Designing a minibinder against an FxDxF family PEP-CTERM protein

The surface this binder covers is a largely hydrophobic spread of beta strands, their neighbouring loops and part of a C-terminal helix. It belongs to an FxDxF family PEP-CTERM protein from Burkholderiales. The 80-residue binder meets it with two strands, two helices and their loops. All structures here are generated by a model, and their effects on binding are predicted, not measured.

Target sequence: MQLKQTLVTLALCAAAAAASATTYTIGSLPIAPSAYSNVASVSGPSFSDTYDFSFPLGASTSSASAVTIDVGSLLNINGLTIQLFDAANTLLQVGSSGEASTLFDVPLLSGASYHFEVTGQVAGSGGGLYTFVATAAPVPEPETWALMLGGLAAIGFLILRRRSN

Starting binder: NPGLPPFHFYPFPGIPIPVIKIDEENFKEDLKELKEMRDDFKKFVYDDDDDLDEAFKARLKVGYKTFPTILDILEDLVNN

A model of the two together, with the target as the first chain:
């Protein structure tokens, strides 16, 4: 009993002290307007989630974003960051750190394997929560700014509808 | 019905990613507003007679698909 309790205690302490880490397998990265999405729960004090993918034929760039979901002191992530690596673990690109991190139009090779790594510090007593979205696109994409404006219009419409009574 | 929404959207190339910031003191009320927003968003994306472009709607569907999982997680937290 003592030895088993000691082993369980050591395992729990190691888990509490170690970064949480989850590996997600996207497969072939969807081409816009399709996208991969995930809502990830993380635990602290830090985390490092990996998103493996292969880059599809017919695309030339990759974009990804991670955005926090905060609930006061219950759910909070500081320094949320996306990094992109090739199969040899060479860092190709890094997004800014904060409440969101985004990689835009990173050129990748069709058929090659890559992974995103999403990292951060968990400040919430209930952990952390973030949304991850990634997509591939052919280049050039001449309607990109129109679709961006459409997305902003949808946001504006939903906010106004919520507040209009 | 009164009050400010507990969220806004991050504009990742035409995909509205919800950015949710809730104070603990308002958790139940804000969660109720988020559930109503999910229902309205679903109706906007999937319902109707629209002139909306198919690629635009596909991007909205990606944004919408994250809501059920987020709300399930938040609901578990508020009840525990």
């Amino acid at each position: 009993m003592q030895l088993k309790q000691t082993l369980v205690t050591l395992a729990l302490c190691a888990a509490a002290a170690a970064a949480s880490a989850t590996t997600y397998t996207i497969g072939s990265l969807p081409i816009a307007p399709s996208a991969y999405s995930n809502v990830a729960s993380v635990s602290g004090p830090s985390f490092s989630d990996t998103y493996d993918f292969s880059f599809p034929l017919g695309a030339s760039t990759s974009s990804a974003s991670a955005v926090t979901i905060d609930v006061g002191s219950l759910l909070n992530i500081n320094g949320l960051t996306i990094q992109l690596f090739d199969a040899a673990n060479t860092l190709l690109q890094v997004g800014s750190s904060g409440e969101a991190s985004t990689l835009f139009d990173v050129p990748l090779l069709s058929g090659a394997s890559y992974h995103f790594e999403v990292t951060g510090q968990v400040a919430g007593s209930g952990g952390g929560l973030y949304t991850f979205v990634a997509t591939a696109a052919p280049v050039p994409e001449p309607e990109t700014w129109a679709l961006m404006l459409g997305g902003l219009a949808a946001i504006g419409f939903l906010i106004l509808r919520r507040r209009s009574n | 019905n009164p009050g400010l929404p507990p969220f806004h959207f991050y504009p990742f190339p035409g995909i509205p990613i919800p950015v949710i910031k809730i104070d603990e003191e308002n958790f139940k009320e804000d969660l109720k507003e988020l559930k109503e927003m999910r229902d309205d968003f679903k109706k906007f994306v999937y319902d109707d007679d629209d002139d909306l472009d198919e690629a635009f709607k596909a991007r909205l569907k990606v944004g919408y698909k994250t809501f059920p999982t987020i709300l399930d997680i938040l609901e578990d937290l508020v009840n525990n």

Each trial makes its changes in the binder, beginning from the best design so far, and is judged against that design.

Q: In trial 1, do E33K and A55R reduce binding to the target?

A: Yes, predicted binding falls, and the starting design stays. Binder position 33, in the first helix, has no stable contact with either charge. In the second helix, Arg55 rests on target Pro33 just as alanine does. These contacts leave the loss unexplained.

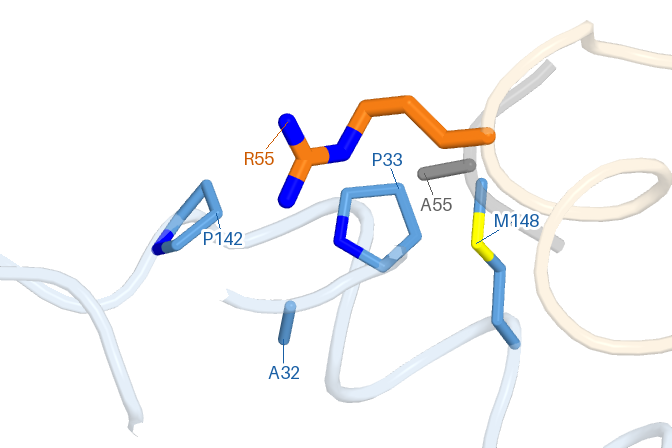
A55R near target Ala32, Pro33 and Met148, with the old side chain gray, the new one orange and target residues blue. Dashes in these pictures mark polar contacts in a single prediction; some don't hold up in repeat predictions, and the text doesn't count them.

Q: How do E33T and L60Q, in trial 2, alter the way the binder recognises the target?

A: Predicted recognition is about the same, and neither change is kept. The binder shifts on the target, but neither helix position holds a steady contact before or after.

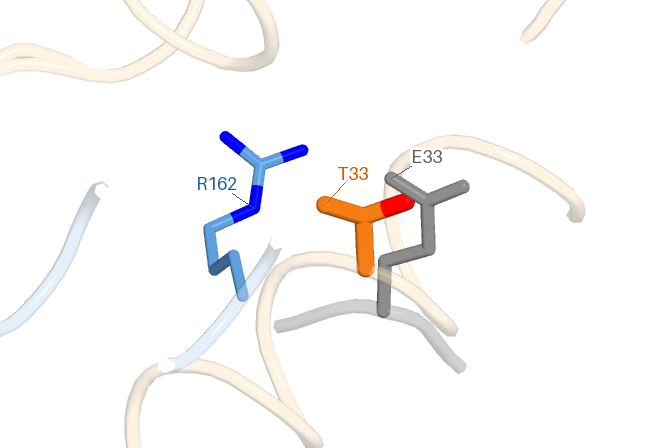
E33T with target Arg162.

Q: Is trial 3, E24S with A58V, an upgrade over the best design so far?

A: No, it is a predicted downgrade. The binder's loop residue Glu24 lies along target Gly72, Ser73 and Leu74 and hydrogen-bonds to Ser73. Serine only grazes Gly72, and binder Phe27 loses target Leu74. Val58 keeps alanine's contact with target Pro33, so the shortened loop side chain is the likelier cause.

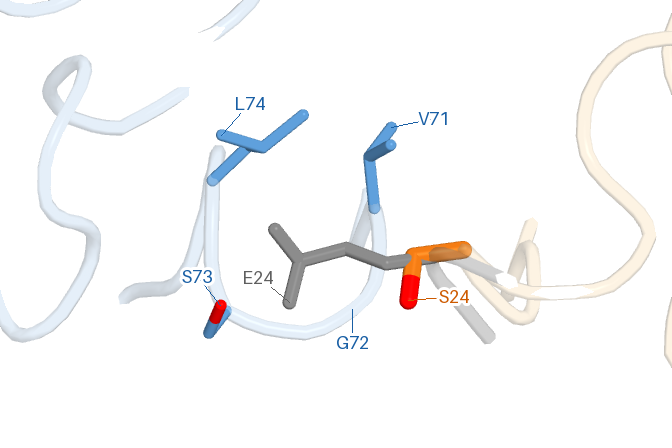
E24S with target Val71, Gly72, Ser73 and Leu74.

Q: Do Y10H and L77Y reduce binding in trial 4?

A: Yes, modelled binding weakens. On the binder's first strand, Tyr10 touches target Val67 and Ala100 and hydrogen-bonds to Thr102; histidine bonds only to Glu99. The binder moves, and its Phe12 trades target Ser63, Ala64 and Ser65 for Ala100. In the second helix, Tyr77 keeps target Leu75 and adds Leu74 and a hydrogen bond to the Gly126 backbone, apparently too little to compensate.

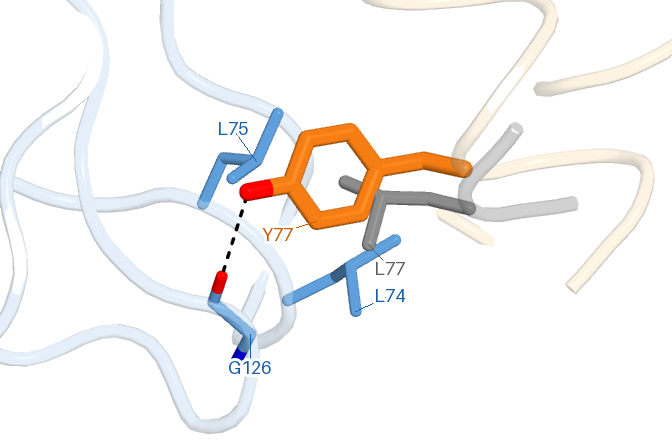
L77Y with target Leu74, Leu75 and Gly126.

Q: How do L4I, D40F and F44G alter recognition in trial 5?

A: Predicted recognition worsens. Binder loop position 4 loses a faint touch on target Arg163, and position 40 brushes target Leu158 instead of Arg162. Position 44 has no lasting contact either way. Glycine may loosen the first helix, whose Phe27 loses target Leu74, but no change is tested alone.

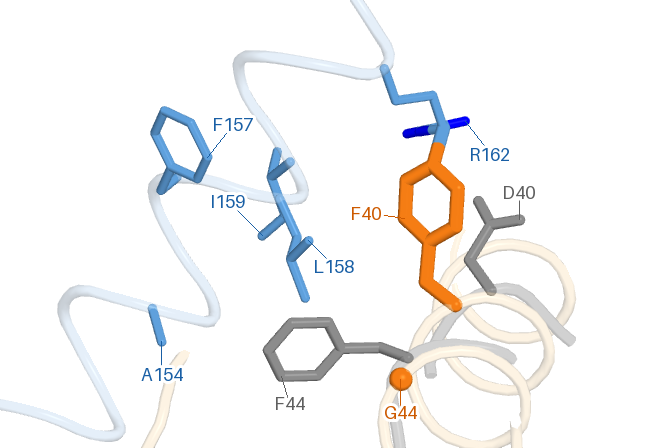
D40F and F44G with target Ala154, Leu158 and Arg162.

Q: Is trial 6, with E36R, R59Y and L77V, an upgrade for binding?

A: No, it is a computed downgrade. Binder position 36 stays out of steady contact. Tyr59 adds target Ala32 to Pro33, and Val77 adds target Leu74 to Leu75, while binder Phe12 loses target Thr135. The contacts offer no clear reason for the decline.

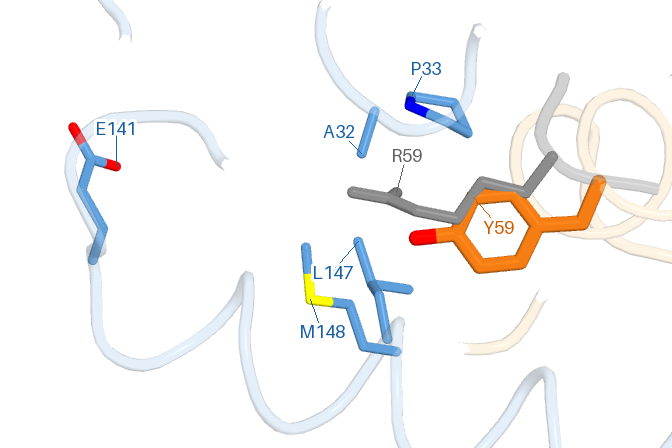
R59Y with target Ala32, Pro33 and Glu141.

Q: Do A55D and T69K reduce binding in trial 7?

A: No, predicted binding increases greatly, and both second-helix changes are carried forward. Lys69 keeps threonine's contact with target Val39 and adds a hydrogen bond to its backbone, plausibly through its longer reach. Asp55, like alanine, sits on target Pro33. The binder resettles: its Phe7, Phe9 and Tyr10 gain target Phe157, Ala153 and Ser65 respectively, and its Phe12 leaves target Thr135. Neither change can take sole credit.

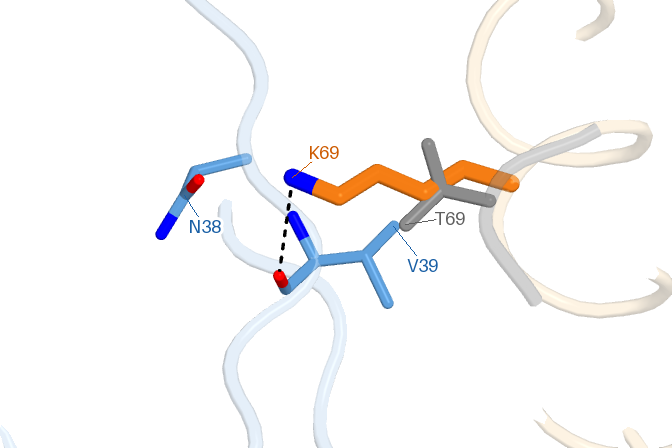
T69K with target Asn38 and Val39.

Q: How do F44N and V62I alter recognition in trial 8?

A: Modelled recognition worsens sharply. Binder Phe44 now lies on target Gly156, whereas polar asparagine meets Leu158, probably a poor match. In the second helix, Ile62 adds target Ser34 to Ala35. The binder moves, regaining target Thr135 but giving up the Phe157, Ala153 and Ser65 contacts from trial 7.

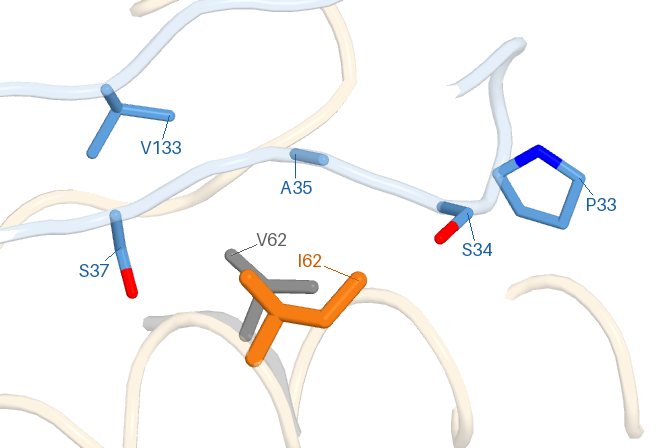
V62I with target Pro33, Ser34 and Ala35.

Q: Is trial 9, E33V with L60G, an upgrade over the best design so far?

A: No, the prediction is a downgrade. Binder Glu33 now forms a salt bridge with target Arg161, and binder Leu60 touches target Ala153. Valine meets Arg163 instead, and glycine holds no contact. The shifted binder picks up target Leu152, Ile159 and Leu160, which seemingly fail to offset the lost charge pair and leucine packing.

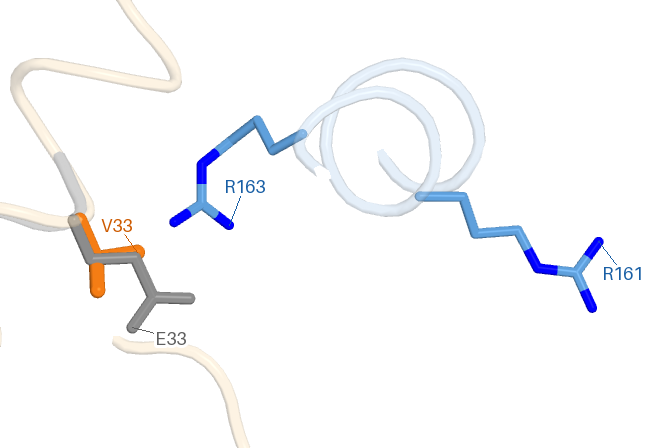
E33V with target Arg161 and Arg163.

Q: Do P11T and L77R reduce binding in trial 10?

A: Yes, predicted binding drops steeply. As the binder shifts, position 11 in its first strand moves from target Leu147 to Gly151. Arg77 hydrogen-bonds to the target's Gly126 backbone but abandons leucine's packing against Leu74 and Leu75. A charge probably suits that oily patch poorly, though either change could be responsible.

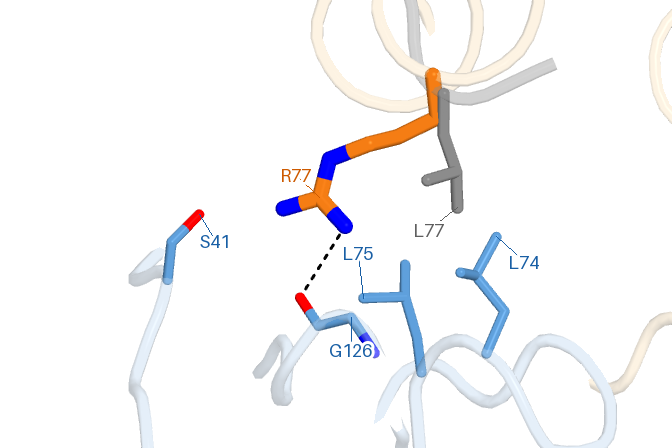
L77R with target Leu74, Leu75 and Gly126.

Q: How do P11E and D55E alter recognition in trial 11?

A: Recognition is predicted to worsen. Binder Pro11 rests against target Leu147, while glutamate only skims Leu149. Glu55 keeps aspartate's contact with target Pro33. The binder moves, and its Ile15 loses target Thr135, among other contacts. Placing a charge beside the target's hydrophobic helix may be the cost.

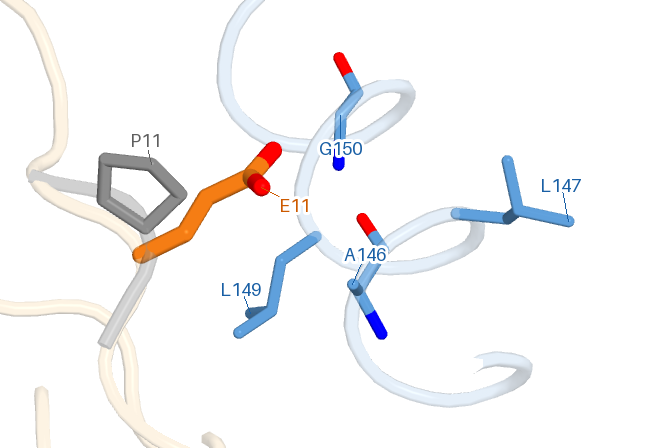
P11E with target Leu147 and Leu149.

Q: Is trial 12, with H8E, P11E and R59M, an upgrade for binding?

A: No, it is a large predicted downgrade. Binder position 8 stays unengaged, and Glu11 loses proline's contact with target Leu147. Met59 keeps target Pro33 and trades Leu149 for Leu147 and Met148, but cannot form arginine's salt bridge to Glu141. The bridge from binder Glu33 to target Arg161 also breaks, so lost charge pairing plausibly contributes.

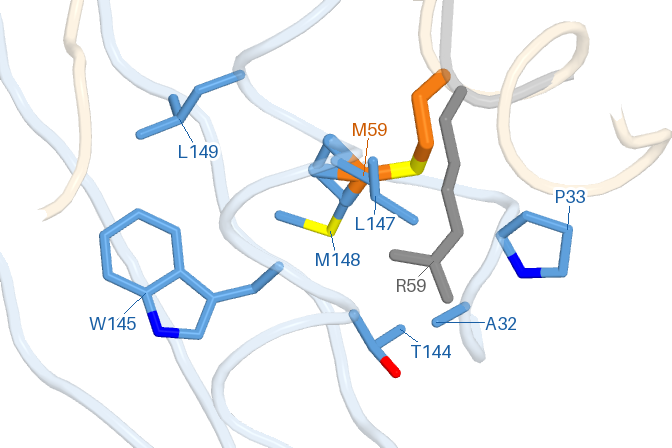
R59M with target Pro33, Leu147, Met148 and Leu149.

Q: Do Y10R and F44E reduce binding in trial 13?

A: Yes, computed binding is far weaker. Arg10 keeps none of tyrosine's contacts with target Ser65, Val67, Ala100 and Thr102. Glu44 exchanges packing on target Gly156 for a salt bridge with Arg161. The binder finds other contacts along the target helix, but these gains appear not to replace the two aromatic rings.

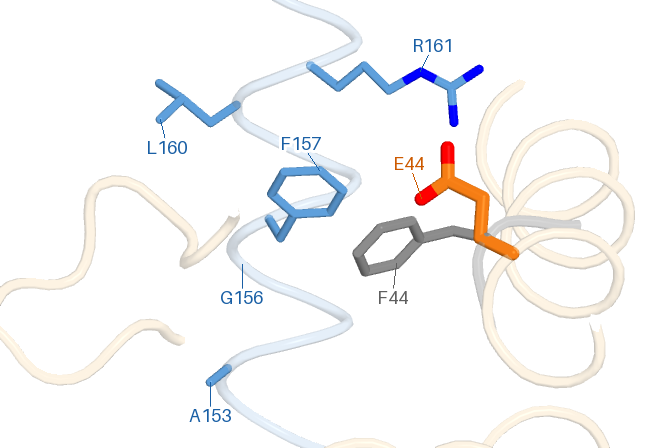
F44E with target Gly156 and Arg161.

Q: How do V19I and E24D alter recognition in trial 14?

A: Predicted recognition becomes much worse. On the binder's second strand, Ile19 touches target Val67 as valine does. Asp24 preserves the hydrogen bonds to target Ser73 but lies against Gly72 instead of Leu74, and the packing gained in trial 7 disappears. As with serine, a shorter side chain misses Leu74, though that hardly explains so large a drop.

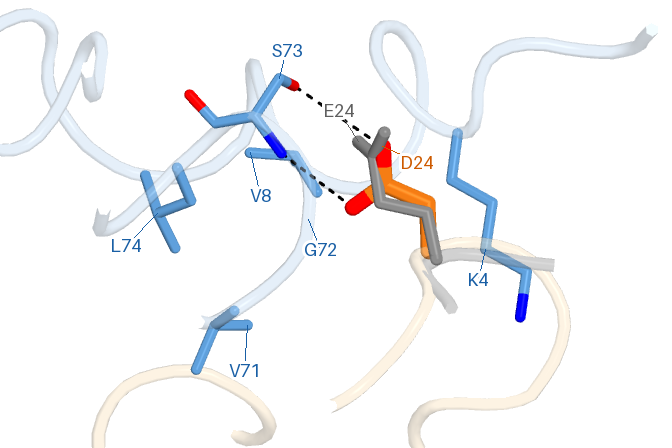
E24D with target Gly72, Ser73 and Leu74.

Q: Is trial 15, with D55S, R59L and L74F, an upgrade over the best design so far?

A: No, it is a severe predicted downgrade. The binder cannot be placed reliably, so its new contacts are unknown. Beforehand, its Asp55 and Arg59 touch target Pro33, and its Leu74 grazes target Val71, Leu75 and Leu129. Leucine cannot reproduce Arg59's salt bridge to target Glu141, which is one possible cause.

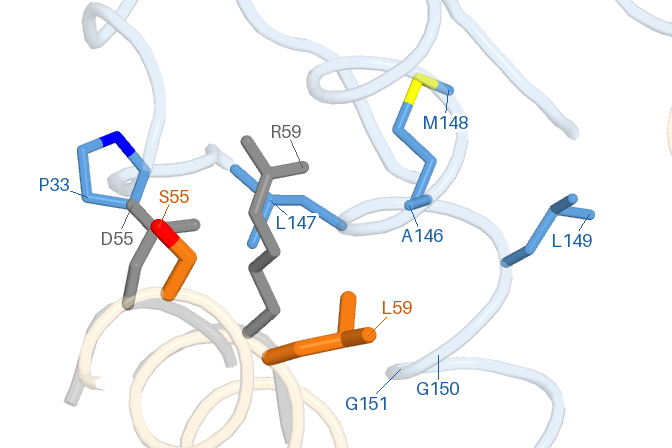
R59L and D55S with target Pro33, Leu147 and Leu149.

Q: Do P13L, T66L and I70V reduce binding in trial 16?

A: No, predicted binding increases, and all three are carried forward. Binder loop position 13 moves from target Ser63 to Phe104, a natural partner for leucine. In the second helix, Leu66 keeps target Thr131 and trades Val39 for Ser37. The smaller Val70 retains target Val39 and Ile69, and binder Leu74 now reaches that isoleucine too. Better hydrophobic fit may explain the joint gain. The shifted binder sheds the packing gained in trial 7, so those contacts appear dispensable.

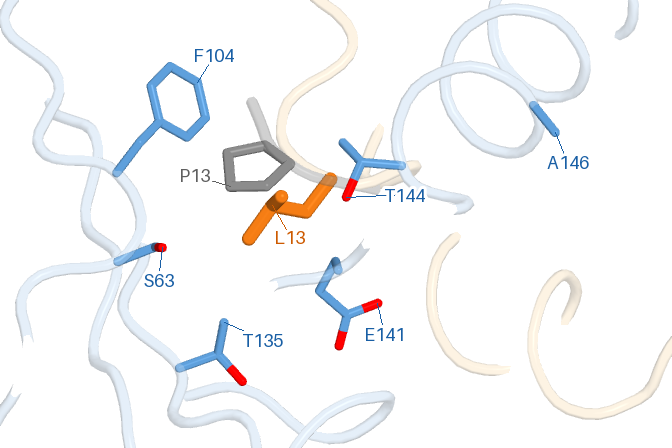
P13L with target Ser63 and Phe104.

Q: How do R59Q and V62I alter recognition in trial 17?

A: Modelled recognition worsens. Gln59 keeps target Pro33 but loses Leu147 and the Glu141 salt bridge. Ile62 again adds target Ser34. Binder Val19 gains target Val67, while binder Leu74 loses target Ile69. The missing positive charge is a reasonable suspect, although V62I also appears in trial 8's decline.

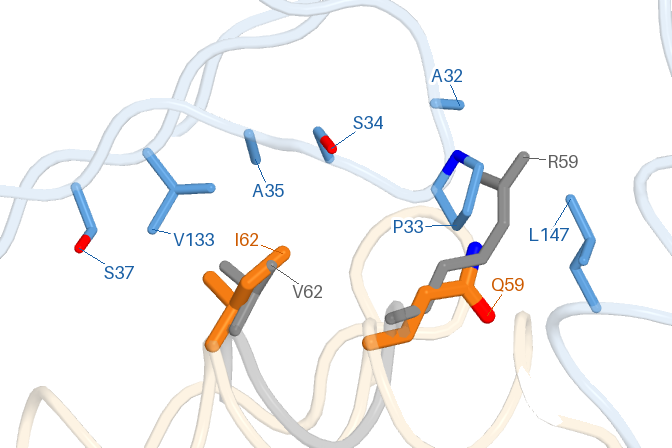
V62I and R59Q with target Pro33, Ser34, Ala35 and Leu147.

Q: Is trial 18, P16I with F27Y, an upgrade for binding?

A: No, it is a large computed downgrade. On the second strand, Ile16 keeps proline's contact with target Ile155. In the first helix, Tyr27 holds target Val71 but loses Leu74. Elsewhere the binder gains contacts with target Val67, Val133 and Gly151, while its own Leu74 leaves target Ile69. The added hydroxyl may suit a nonpolar patch badly, or proline's rigidity may matter.

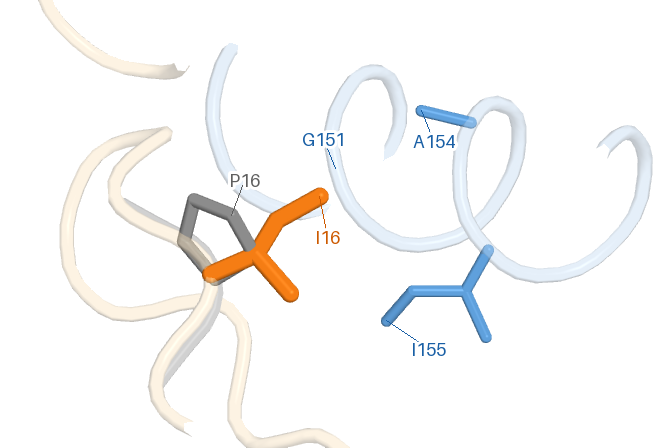
P16I with target Gly151, Ala154 and Ile155.

The best design overall comes from trial 16. It carries P13L, A55D, T66L, T69K and I70V, has a confidently modelled interface, and is predicted to bind far better than the start.

Final binder: NPGLPPFHFYPFLGIPIPVIKIDEENFKEDLKELKEMRDDFKKFVYDDDDDLDEDFKARLKVGYKLFPKVLDILEDLVNN

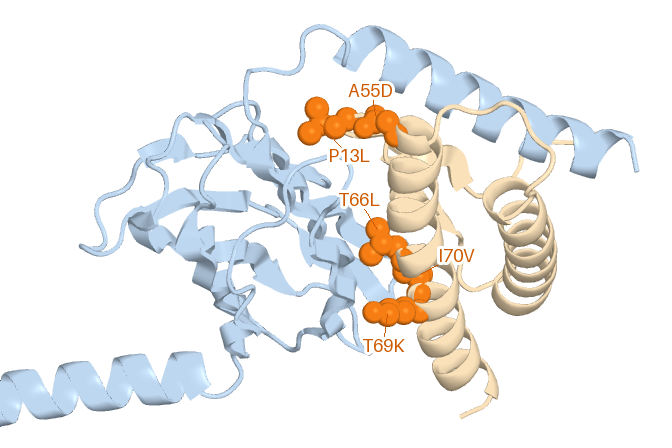
The final complex, with the target pale blue, the binder pale orange and side chains that differ from the start as orange spheres.

The predictions favor a binder whose Ile20 and Ile22 pair backbone to backbone with the target around Asp70, surrounded by hydrophobic packing. Binder Phe12 and Ile17 cover the target's strands, Leu13 meets target Phe104, and Phe27 and Leu77 meet the target's Val71 to Leu75 stretch. Binder Phe9, Pro11, Pro16 and Phe44 offer nonpolar surfaces to the target helix. Asp55 with Lys69, and Leu13 with Leu66 and Val70, are favored as groups.

They also favor long charged side chains at two binder positions: Glu24, reaching target Ser73 and Leu74, and Arg59, pairing with target Glu141. Every trial combines changes, so individual preferences remain inferences. With that caution, the predictions argue against shortening binder Glu24, neutralising Arg59, replacing Pro11 with a polar residue, removing the rings at positions 10 and 44, or putting a charge at position 77.